Researcher: The target is an archaeal DUF3303 domain-containing protein.

Target sequence: MLVMQAVKHPADLCPAYNEKYRAMTVEWYEKIEQLASKHGVKFLGSYSDHMAHIVFALYDTPSMDSLLKMFAEPEMSAPLAFCKGRVFPVYDHKTTLSMIKK

Starting minibinder: QLFGFPEDSVVTIIRDATNFAESMLDFLNKNEFEAKRFWLKSLLALVSDSIKYAEEAIRRYPDNEELKRLYKILLELRRQTKEKLRRQ

The two are predicted to dock like this:
Amino acid sequence: MLVMQAVKHPADLCPAYNEKYRAMTVEWYEKIEQLASKHGVKFLGSYSDHMAHIVFALYDTPSMDSLLKMFAEPEMSAPLAFCKGRVFPVYDHKTTLSMIKK
Amino acid sequence: QLFGFPEDSVVTIIRDATNFAESMLDFLNKNEFEAKRFWLKSLLALVSDSIKYAEEAIRRYPDNEELKRLYKILLELRRQTKEKLRRQ
Repeated sequence: MLVMQAVKHPADLCPAYNEKYRAMTVEWYEKIEQLASKHGVKFLGSYSDHMAHIVFALYDTPSMDSLLKMFAEPEMSAPLAFCKGRVFPVYDHKTTLSMIKK
Repeated sequence: QLFGFPEDSVVTIIRDATNFAESMLDFLNKNEFEAKRFWLKSLLALVSDSIKYAEEAIRRYPDNEELKRLYKILLELRRQTKEKLRRQ
């Protein structure tokens, strides 16, 4: 099951606040592949729109339980407390084409 | 205009979103973790968008009983998610 995460972080973080958030972000990037694998989740990639302060992350998970247990890890959870975003199912282009032709 | 999808594909899209939302709410009911408010807000957005999609689908396919069933489930999911956010 393909799942997209779209997370927007505040553009106006103060310097003291920015340093803490930066450290959490670094840890997220350093740990995501390992923590995804630990829970049987494939981390397919992360794609950033730096101008809009939005990070997209794509996962292939066997279940919602596996995905949410991965997100419950401290390194995955901590930066979300400061963000707004959405987590939602997506279809790849081959699946979408099949649905159109059905 | 449901993006030019045939009826069976519209039903599949709505069912998948409904099943995803049900699984997310079930997990959030059974587990505690730090960013619960983020997840409840994400769930509410998904369910709200799915309700709008289902309403359009029902208008286009008024004889489809599966769409009506999914719509009722989505309405209940929205109610429970809003309640859980309020108690957060």

Modeller: Every structure and outcome here is a computed prediction, with nothing measured in a lab.

Researcher: In the first trial, is there any binding benefit from G4Y/A45G?

Modeller: No predicted benefit and no harm, so the starting design remains the incumbent. In the binder's opening loop, Y4 only grazes the target's I100. In helix 2, G45 gives up most of alanine's contact with the target's R86, apparently at little cost.

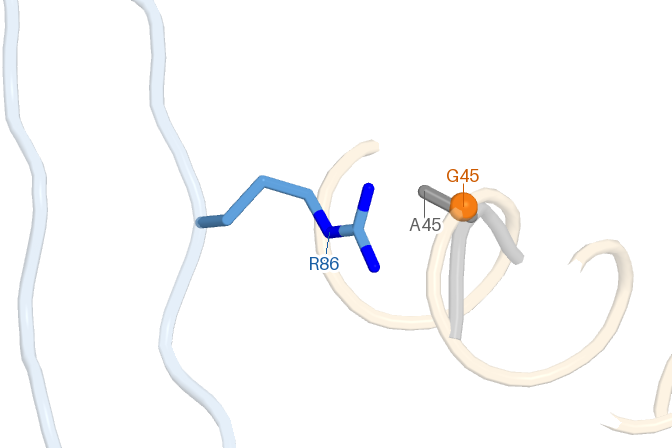
A45G beside the target's R86, with the old side chain in gray, the new in orange and target residues in blue. Throughout, dashed lines are the polar contacts of just the one model drawn; the text follows the consensus of the predictions, so the two can differ.

Researcher: Consider P6M/S9K/W39I/S42D. Does it raise, lower or preserve binding?

Modeller: It lowers predicted binding sharply, and the complex can't be modelled reliably. In the incumbent, P6 lies against the target's I100 and K102, while W39 fills a greasy patch of target L68, F71, L80 and V87. Binder S9 and S42 hydrogen-bond to the target backbone at M99 and V87, respectively. With all of these changed together, no single mutation can be blamed.

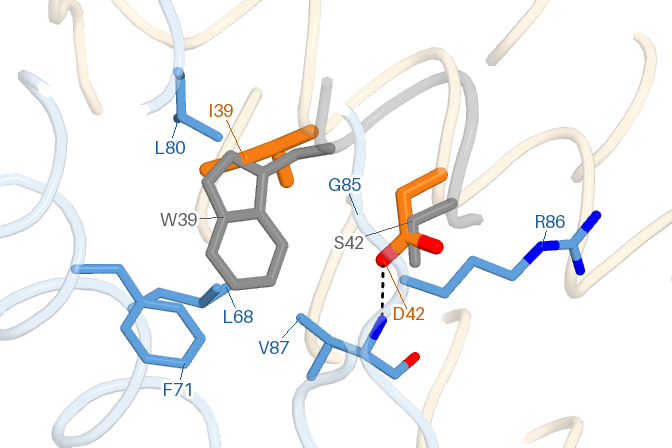
S42D and W39I, with target residues including L68, F71, R86 and V87.

Researcher: Would P6V/A35V/S42D/A45M bind any differently from the incumbent?

Modeller: Yes, more weakly, by prediction. D42 keeps the hydrogen bond to the target's V87, M45 still meets its R86, and V35 adds its A81. However, V6 loses the target's I100, while binder M24 and L46 part from target M64 and P89. The substitutions may seat the helices less well.

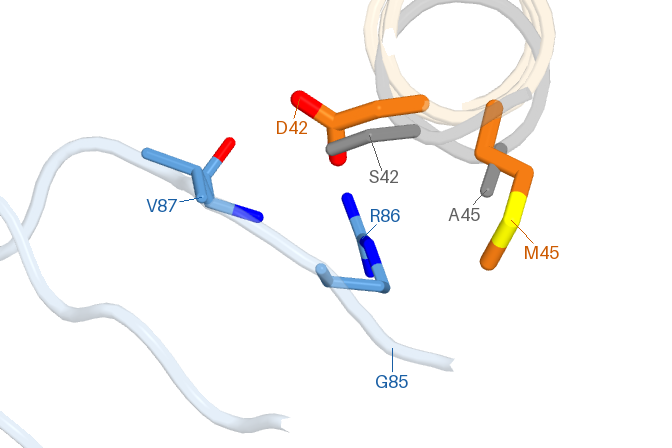
S42D and A45M beside the target's G85, R86 and V87.

Researcher: Would L46F/R60K strengthen the binder's grip?

Modeller: Yes, the modelled grip is stronger, and this becomes the incumbent. In helix 2, L46 reached only the target's P89, whereas F46 also meets F88. A broad aromatic ring suits those ring-shaped side chains. Binder position 60 makes no lasting contact either way, so F46 is the likelier cause.

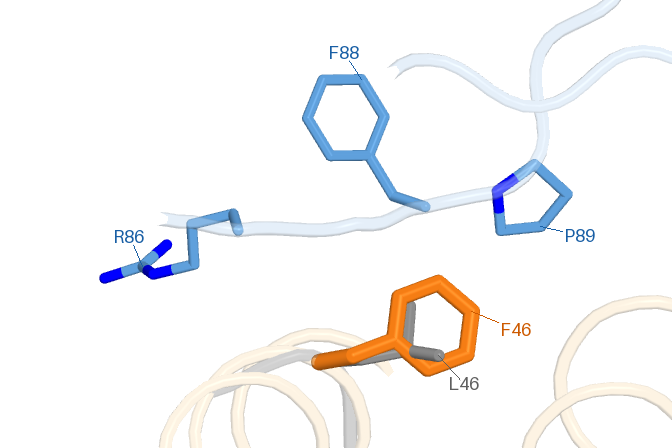
L46F with the target's R86, F88 and P89.

Researcher: Compare F20N/F27L/F38R/F46L with the incumbent. Which binds more tightly?

Modeller: The incumbent, by a wide predicted margin, and the variant has no dependable placement. In helix 1, F20 had covered the target's M1, V3, M64, F88 and P89, and F27 its D65, L68 and K69. In helix 2, F38 lay over target V7, L80 and C83 to G85, and F46 reverts to leucine. Removing these rings, and putting polar groups on largely nonpolar surface, probably dismantles the interface core.

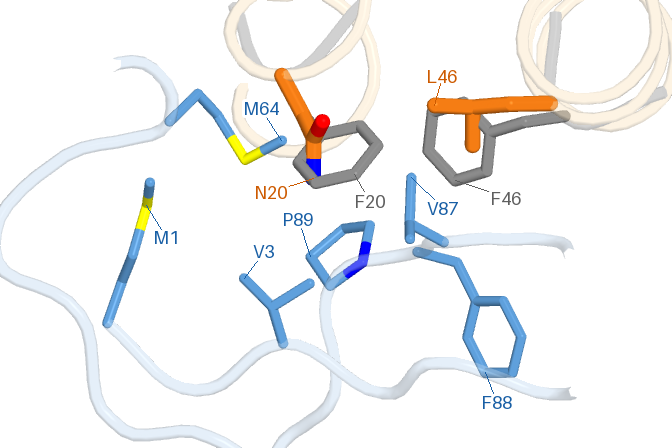
F20N and F46L, with target residues including V3, M64, F88 and P89.

Researcher: Is D16P/F20W/F27A/F46Y deleterious to binding?

Modeller: Yes, it's predicted to be. P16 loses aspartate's hydrogen bond to the target's Y91, and proline can distort a helix. W20 no longer reaches target M1 or V3, and A27 loses L68 and K69, though binder L28 picks up L68. Y46 keeps phenylalanine's partners, so the trouble probably lies in helix 1.

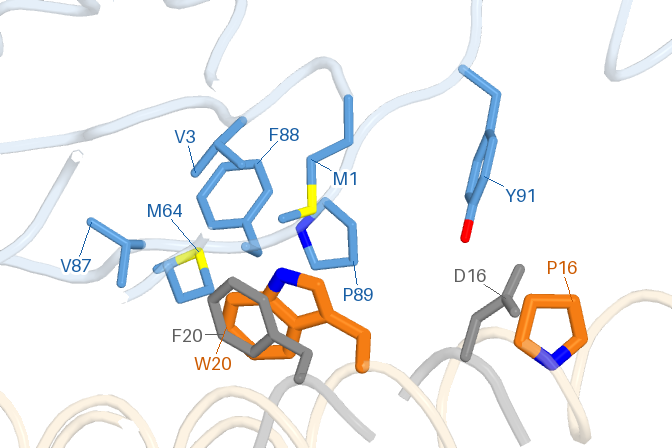
F20W and D16P, with target residues including V3, M64, F88 and Y91.

Researcher: Any binding benefit from E34M/W39H?

Modeller: Yes, a predicted benefit, and both mutations carry forward. In the loop before helix 2, E34 only brushed the target's S77, while M34 settles against P74, S77 and A78. A flexible, uncharged side chain plausibly suits these small helical residues. H39 keeps only target F71, but binder M24, F27 and A35 gain target V87, A72 and S77, respectively. The gain comes despite binder D49 losing its salt bridge to target R86.

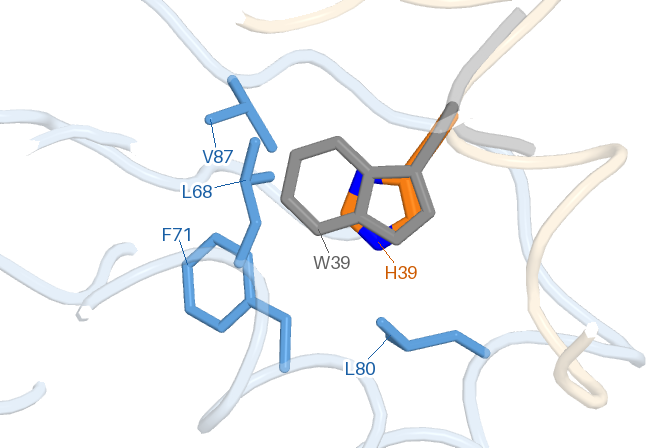
W39H with the target's L68, F71, L80 and V87.

Researcher: What about F3L/I14L/M24Y/A45G: is binding raised, lowered or preserved?

Modeller: Raised, in the prediction, making this the new incumbent. In helix 1, Y24 adds the target's M64 to methionine's partners, L68 and V87, perhaps using room freed by W39H. G45 again hardly reaches target R86, but the salt bridge from binder D49 returns. Binder positions 3 and 14 stay clear of the target. Y24 is a plausible contributor, though it isn't isolated.

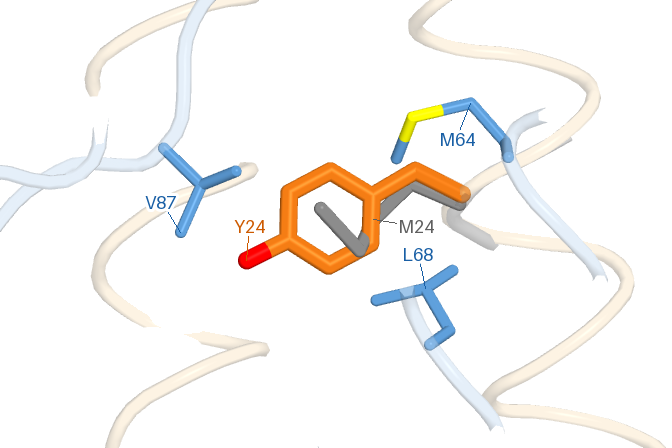
M24Y with the target's M64, L68 and V87.

Researcher: Would S23E/F38V change how tightly it binds?

Modeller: Yes, predicted binding is far weaker. E23 gains a hydrogen bond to the backbone of the target's M64. But where F38 spanned target V7, L80, C83, K84 and G85, V38 reaches only L80. Nearby, binder M34 and A35 lose contacts too, suggesting that the ring also positions that loop.

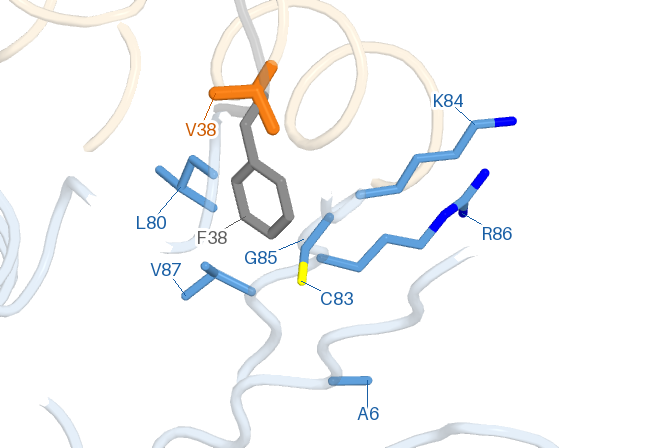
F38V with target residues including L80, C83, K84 and G85.

Researcher: Would G4Y/I13V tighten the grip?

Modeller: No, predicted binding stays roughly where it was, and the incumbent stands. Binder position 4 skims the target's I100 either way. In helix 1, V13 rests against target M99 as isoleucine did, so the extra carbon seems dispensable.

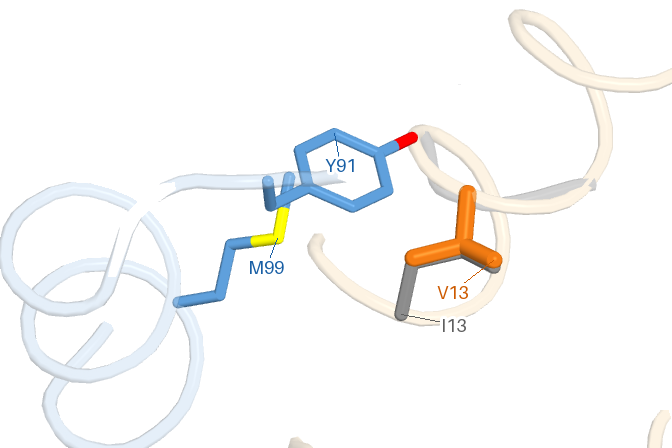
I13V beside the target's Y91 and M99.

Researcher: Which binds more tightly, Y24M/M34E/F38Y/R69S or the incumbent?

Modeller: The incumbent is predicted to. M24 retains only the target's L68, and E34 loses the close fit and backbone hydrogen bond that M34 has with target S77. Y38 keeps most of phenylalanine's partners but not target V7, and binder D49's salt bridge disappears. Binder position 69 is off the interface. The result fits a role for Y24 and M34 without separating them from F38Y.

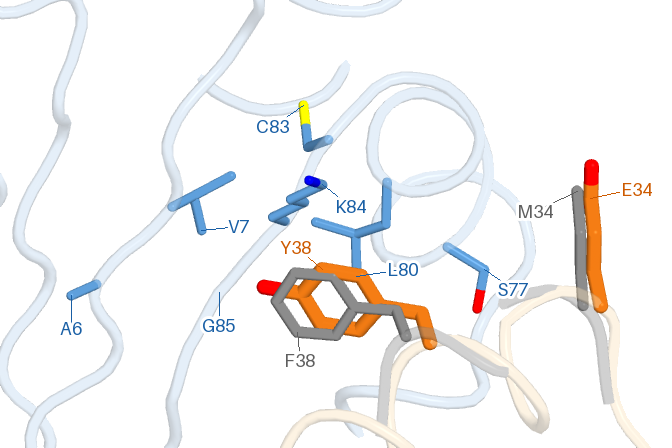
F38Y and M34E, with target residues including V7, S77, L80 and K84.

Researcher: Does R37K/F38V harm binding?

Modeller: Yes, severely, according to the prediction. Binder position 37 has no persistent contact with either side chain. V38 holds only the target's L80 and G85, and binder A35 again pulls away from target S77 and L80. The mutation shared with S23E/F38V is the likely cause.

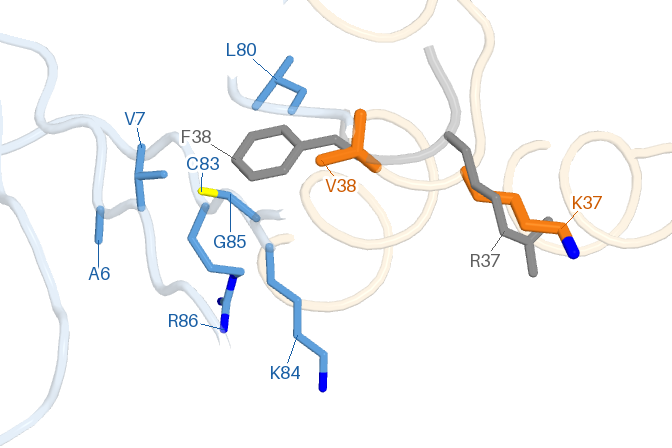
F38V and R37K, with target residues including V7, L80, C83 and G85.

Researcher: Is anything gained from I13V/N19K?

Modeller: Nothing gained or lost in predicted binding, so neither is kept. V13 touches the target's Y91 as well as M99. Binder position 19, also in helix 1, doesn't engage the target, which may be why a new charge is tolerated.

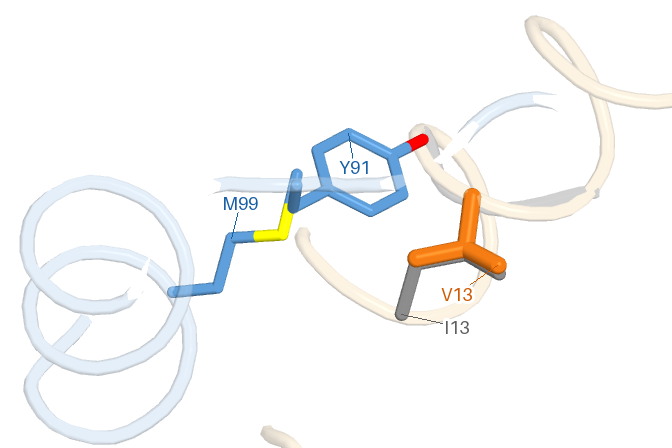
I13V with the target's Y91 and M99.

Researcher: Consider F5W/S9D/F20E/G45F. Does binding rise, fall or hold?

Modeller: Predicted binding falls steeply, with no trustworthy bound arrangement. E20 puts a charge where phenylalanine covered the target's nonpolar V3, M64 and V87 to P89, a likely penalty. W5 and D9 alter the binder's contacts around target M99, and F45 adds bulk beside target R86, so they could also contribute.

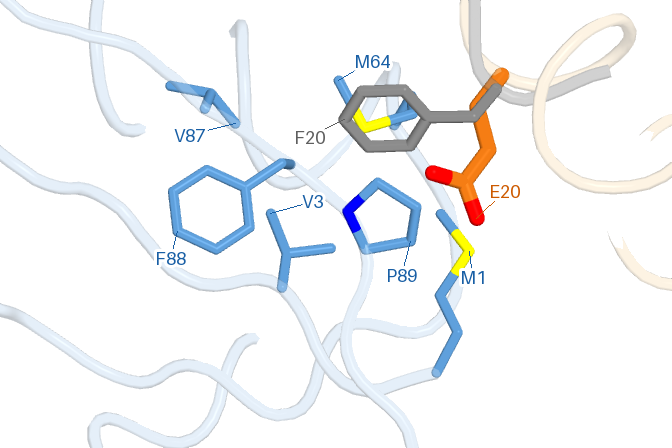
F20E with target residues including V3, M64, V87 and F88.

Researcher: Would G4A/S9L bind differently from the incumbent?

Modeller: Yes, the prediction is weaker binding. A4 loses only a glancing contact. L9, in helix 1, touches the target's M99 and K102 but loses serine's hydrogen bond to the M99 backbone. Binder P6 also comes away from target I100 and K102. A small polar side chain seems to fit here better than a greasy one.

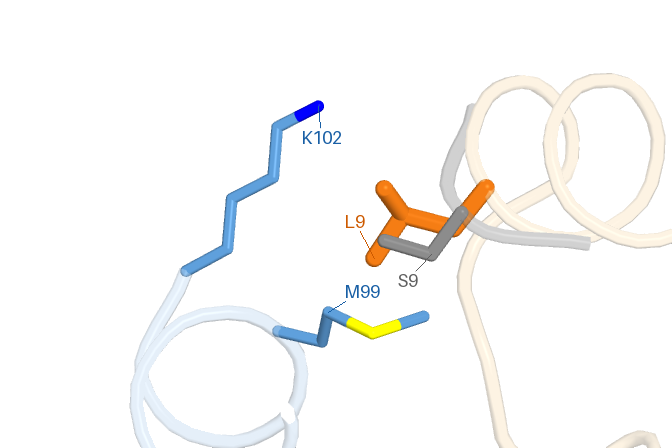
S9L beside the target's M99 and K102.

Researcher: Would I13V/F38V strengthen the grip?

Modeller: No, the computed grip is much weaker. V13 meets the target's Y91 and M99, but V38 is again left with only L80, and the neighbouring binder loop shifts. Since I13V appeared harmless in other pairings, this points strongly to the missing ring.

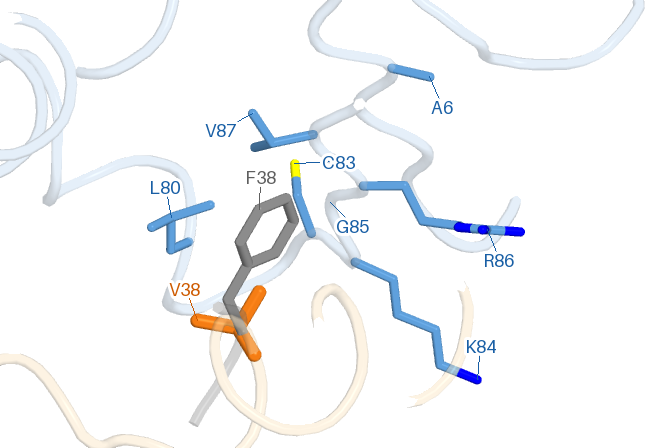
F38V with the target's L80 and its stretch from C83 to V87.

Researcher: Between F38S/F46L and the incumbent, which holds on more tightly?

Modeller: The incumbent, by far, in the prediction. S38 scarcely reaches the target's L80 and G85, and L46 only skims its R86 to P89. Binder Y24, M34 and A35 also shed contacts. Helix 2 has probably lost its main nonpolar anchors, and small gains along helix 1 don't compensate.

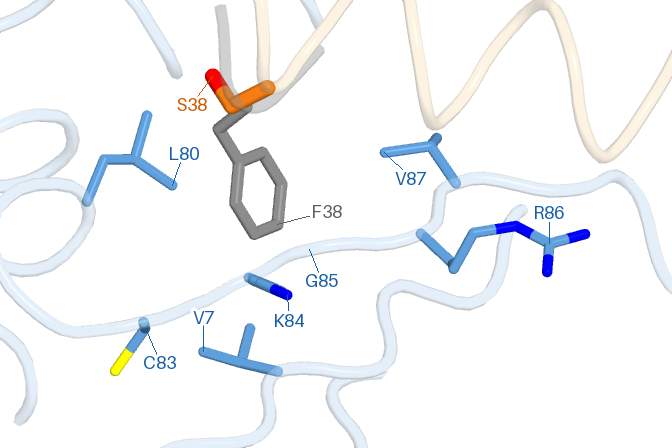
F38S with target residues including V7, L80, K84 and G85.

Researcher: Is I13V/S23E deleterious?

Modeller: No, it's predicted to be neutral, and the incumbent stays. V13 keeps the target's M99 and E23 keeps its M64, this time without a hydrogen bond. That further implicates F38V in the earlier S23E/F38V result.

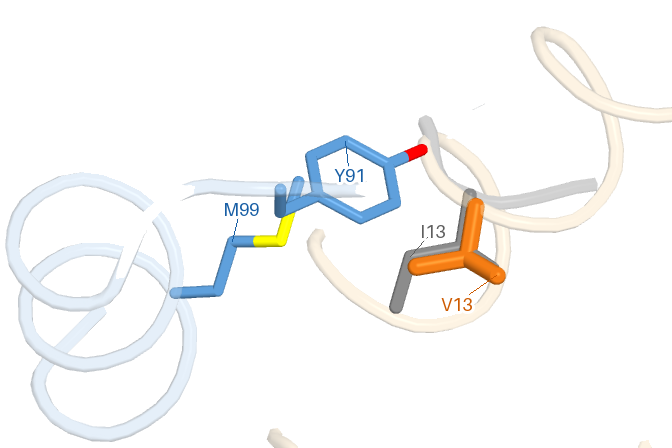
I13V near the target's Y91 and M99.

Researcher: Any benefit from F5W/D16Y/F27Y/F38I?

Modeller: None. It's a major predicted liability, and the binder's position becomes uncertain. The mutations alter F5 against the target's M99 and I100, D16's hydrogen bond to its Y91, and F27 against its L68 and K69. I38, branched like valine, probably can't cover the ring's footprint, though it isn't tested alone.

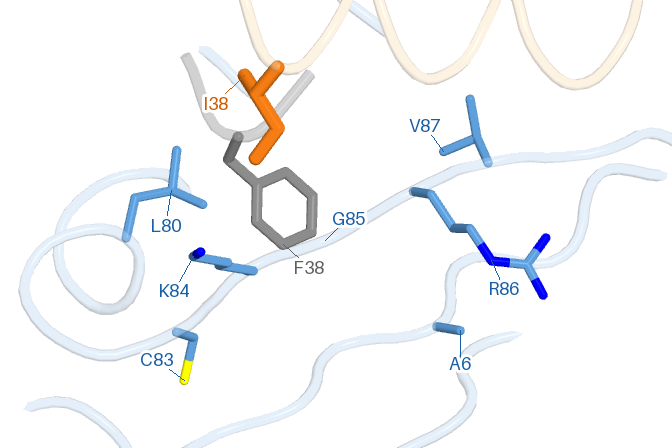
F38I with target residues including L80, C83, K84 and G85.

Researcher: Which design is best overall?

Modeller: The one carrying F3L/I14L/M24Y/E34M/W39H/A45G/L46F/R60K. It's predicted to bind far better than the start, with a confidently modelled interface.

Final sequence: QLLGFPEDSVVTILRDATNFAESYLDFLNKNEFMAKRFHLKSLLGFVSDSIKYAEEAIRKYPDNEELKRLYKILLELRRQTKEKLRRQ

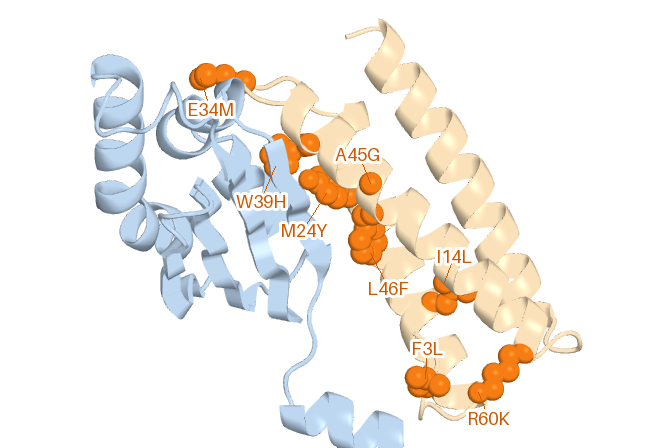
The whole final complex, with the target pale blue, the binder pale orange and side chains that differ from the start as orange spheres.

Researcher: What does this target want from a binder?

Modeller: The predictions favor aromatic rings over its nonpolar strand and helix surfaces. The best evidence is for binder F38, against target V7, L80 and C83 to G85, since every variant replacing it fared worse. They also favor binder F46 on target F88 and P89, F20 across V3, M64 and V87 to P89, Y24 by M64 and L68, and F27 by L68 and K69. An uncharged M34 appears to suit target S77 and A78, and histidine suffices at binder position 39.

Around that core, they favor keeping binder F5 and P6 by target I100, small serines at 9 and 42 for hydrogen bonds to the target backbone, D16 for target Y91 and D49 for target R86. Binder positions 13, 19 and 23 tolerated the changes tried.

They argue against small or branched side chains at binder position 38, polar or charged ones at 20, proline at 16 and bulk at 9. Every trial combined mutations, so these individual preferences remain inferences.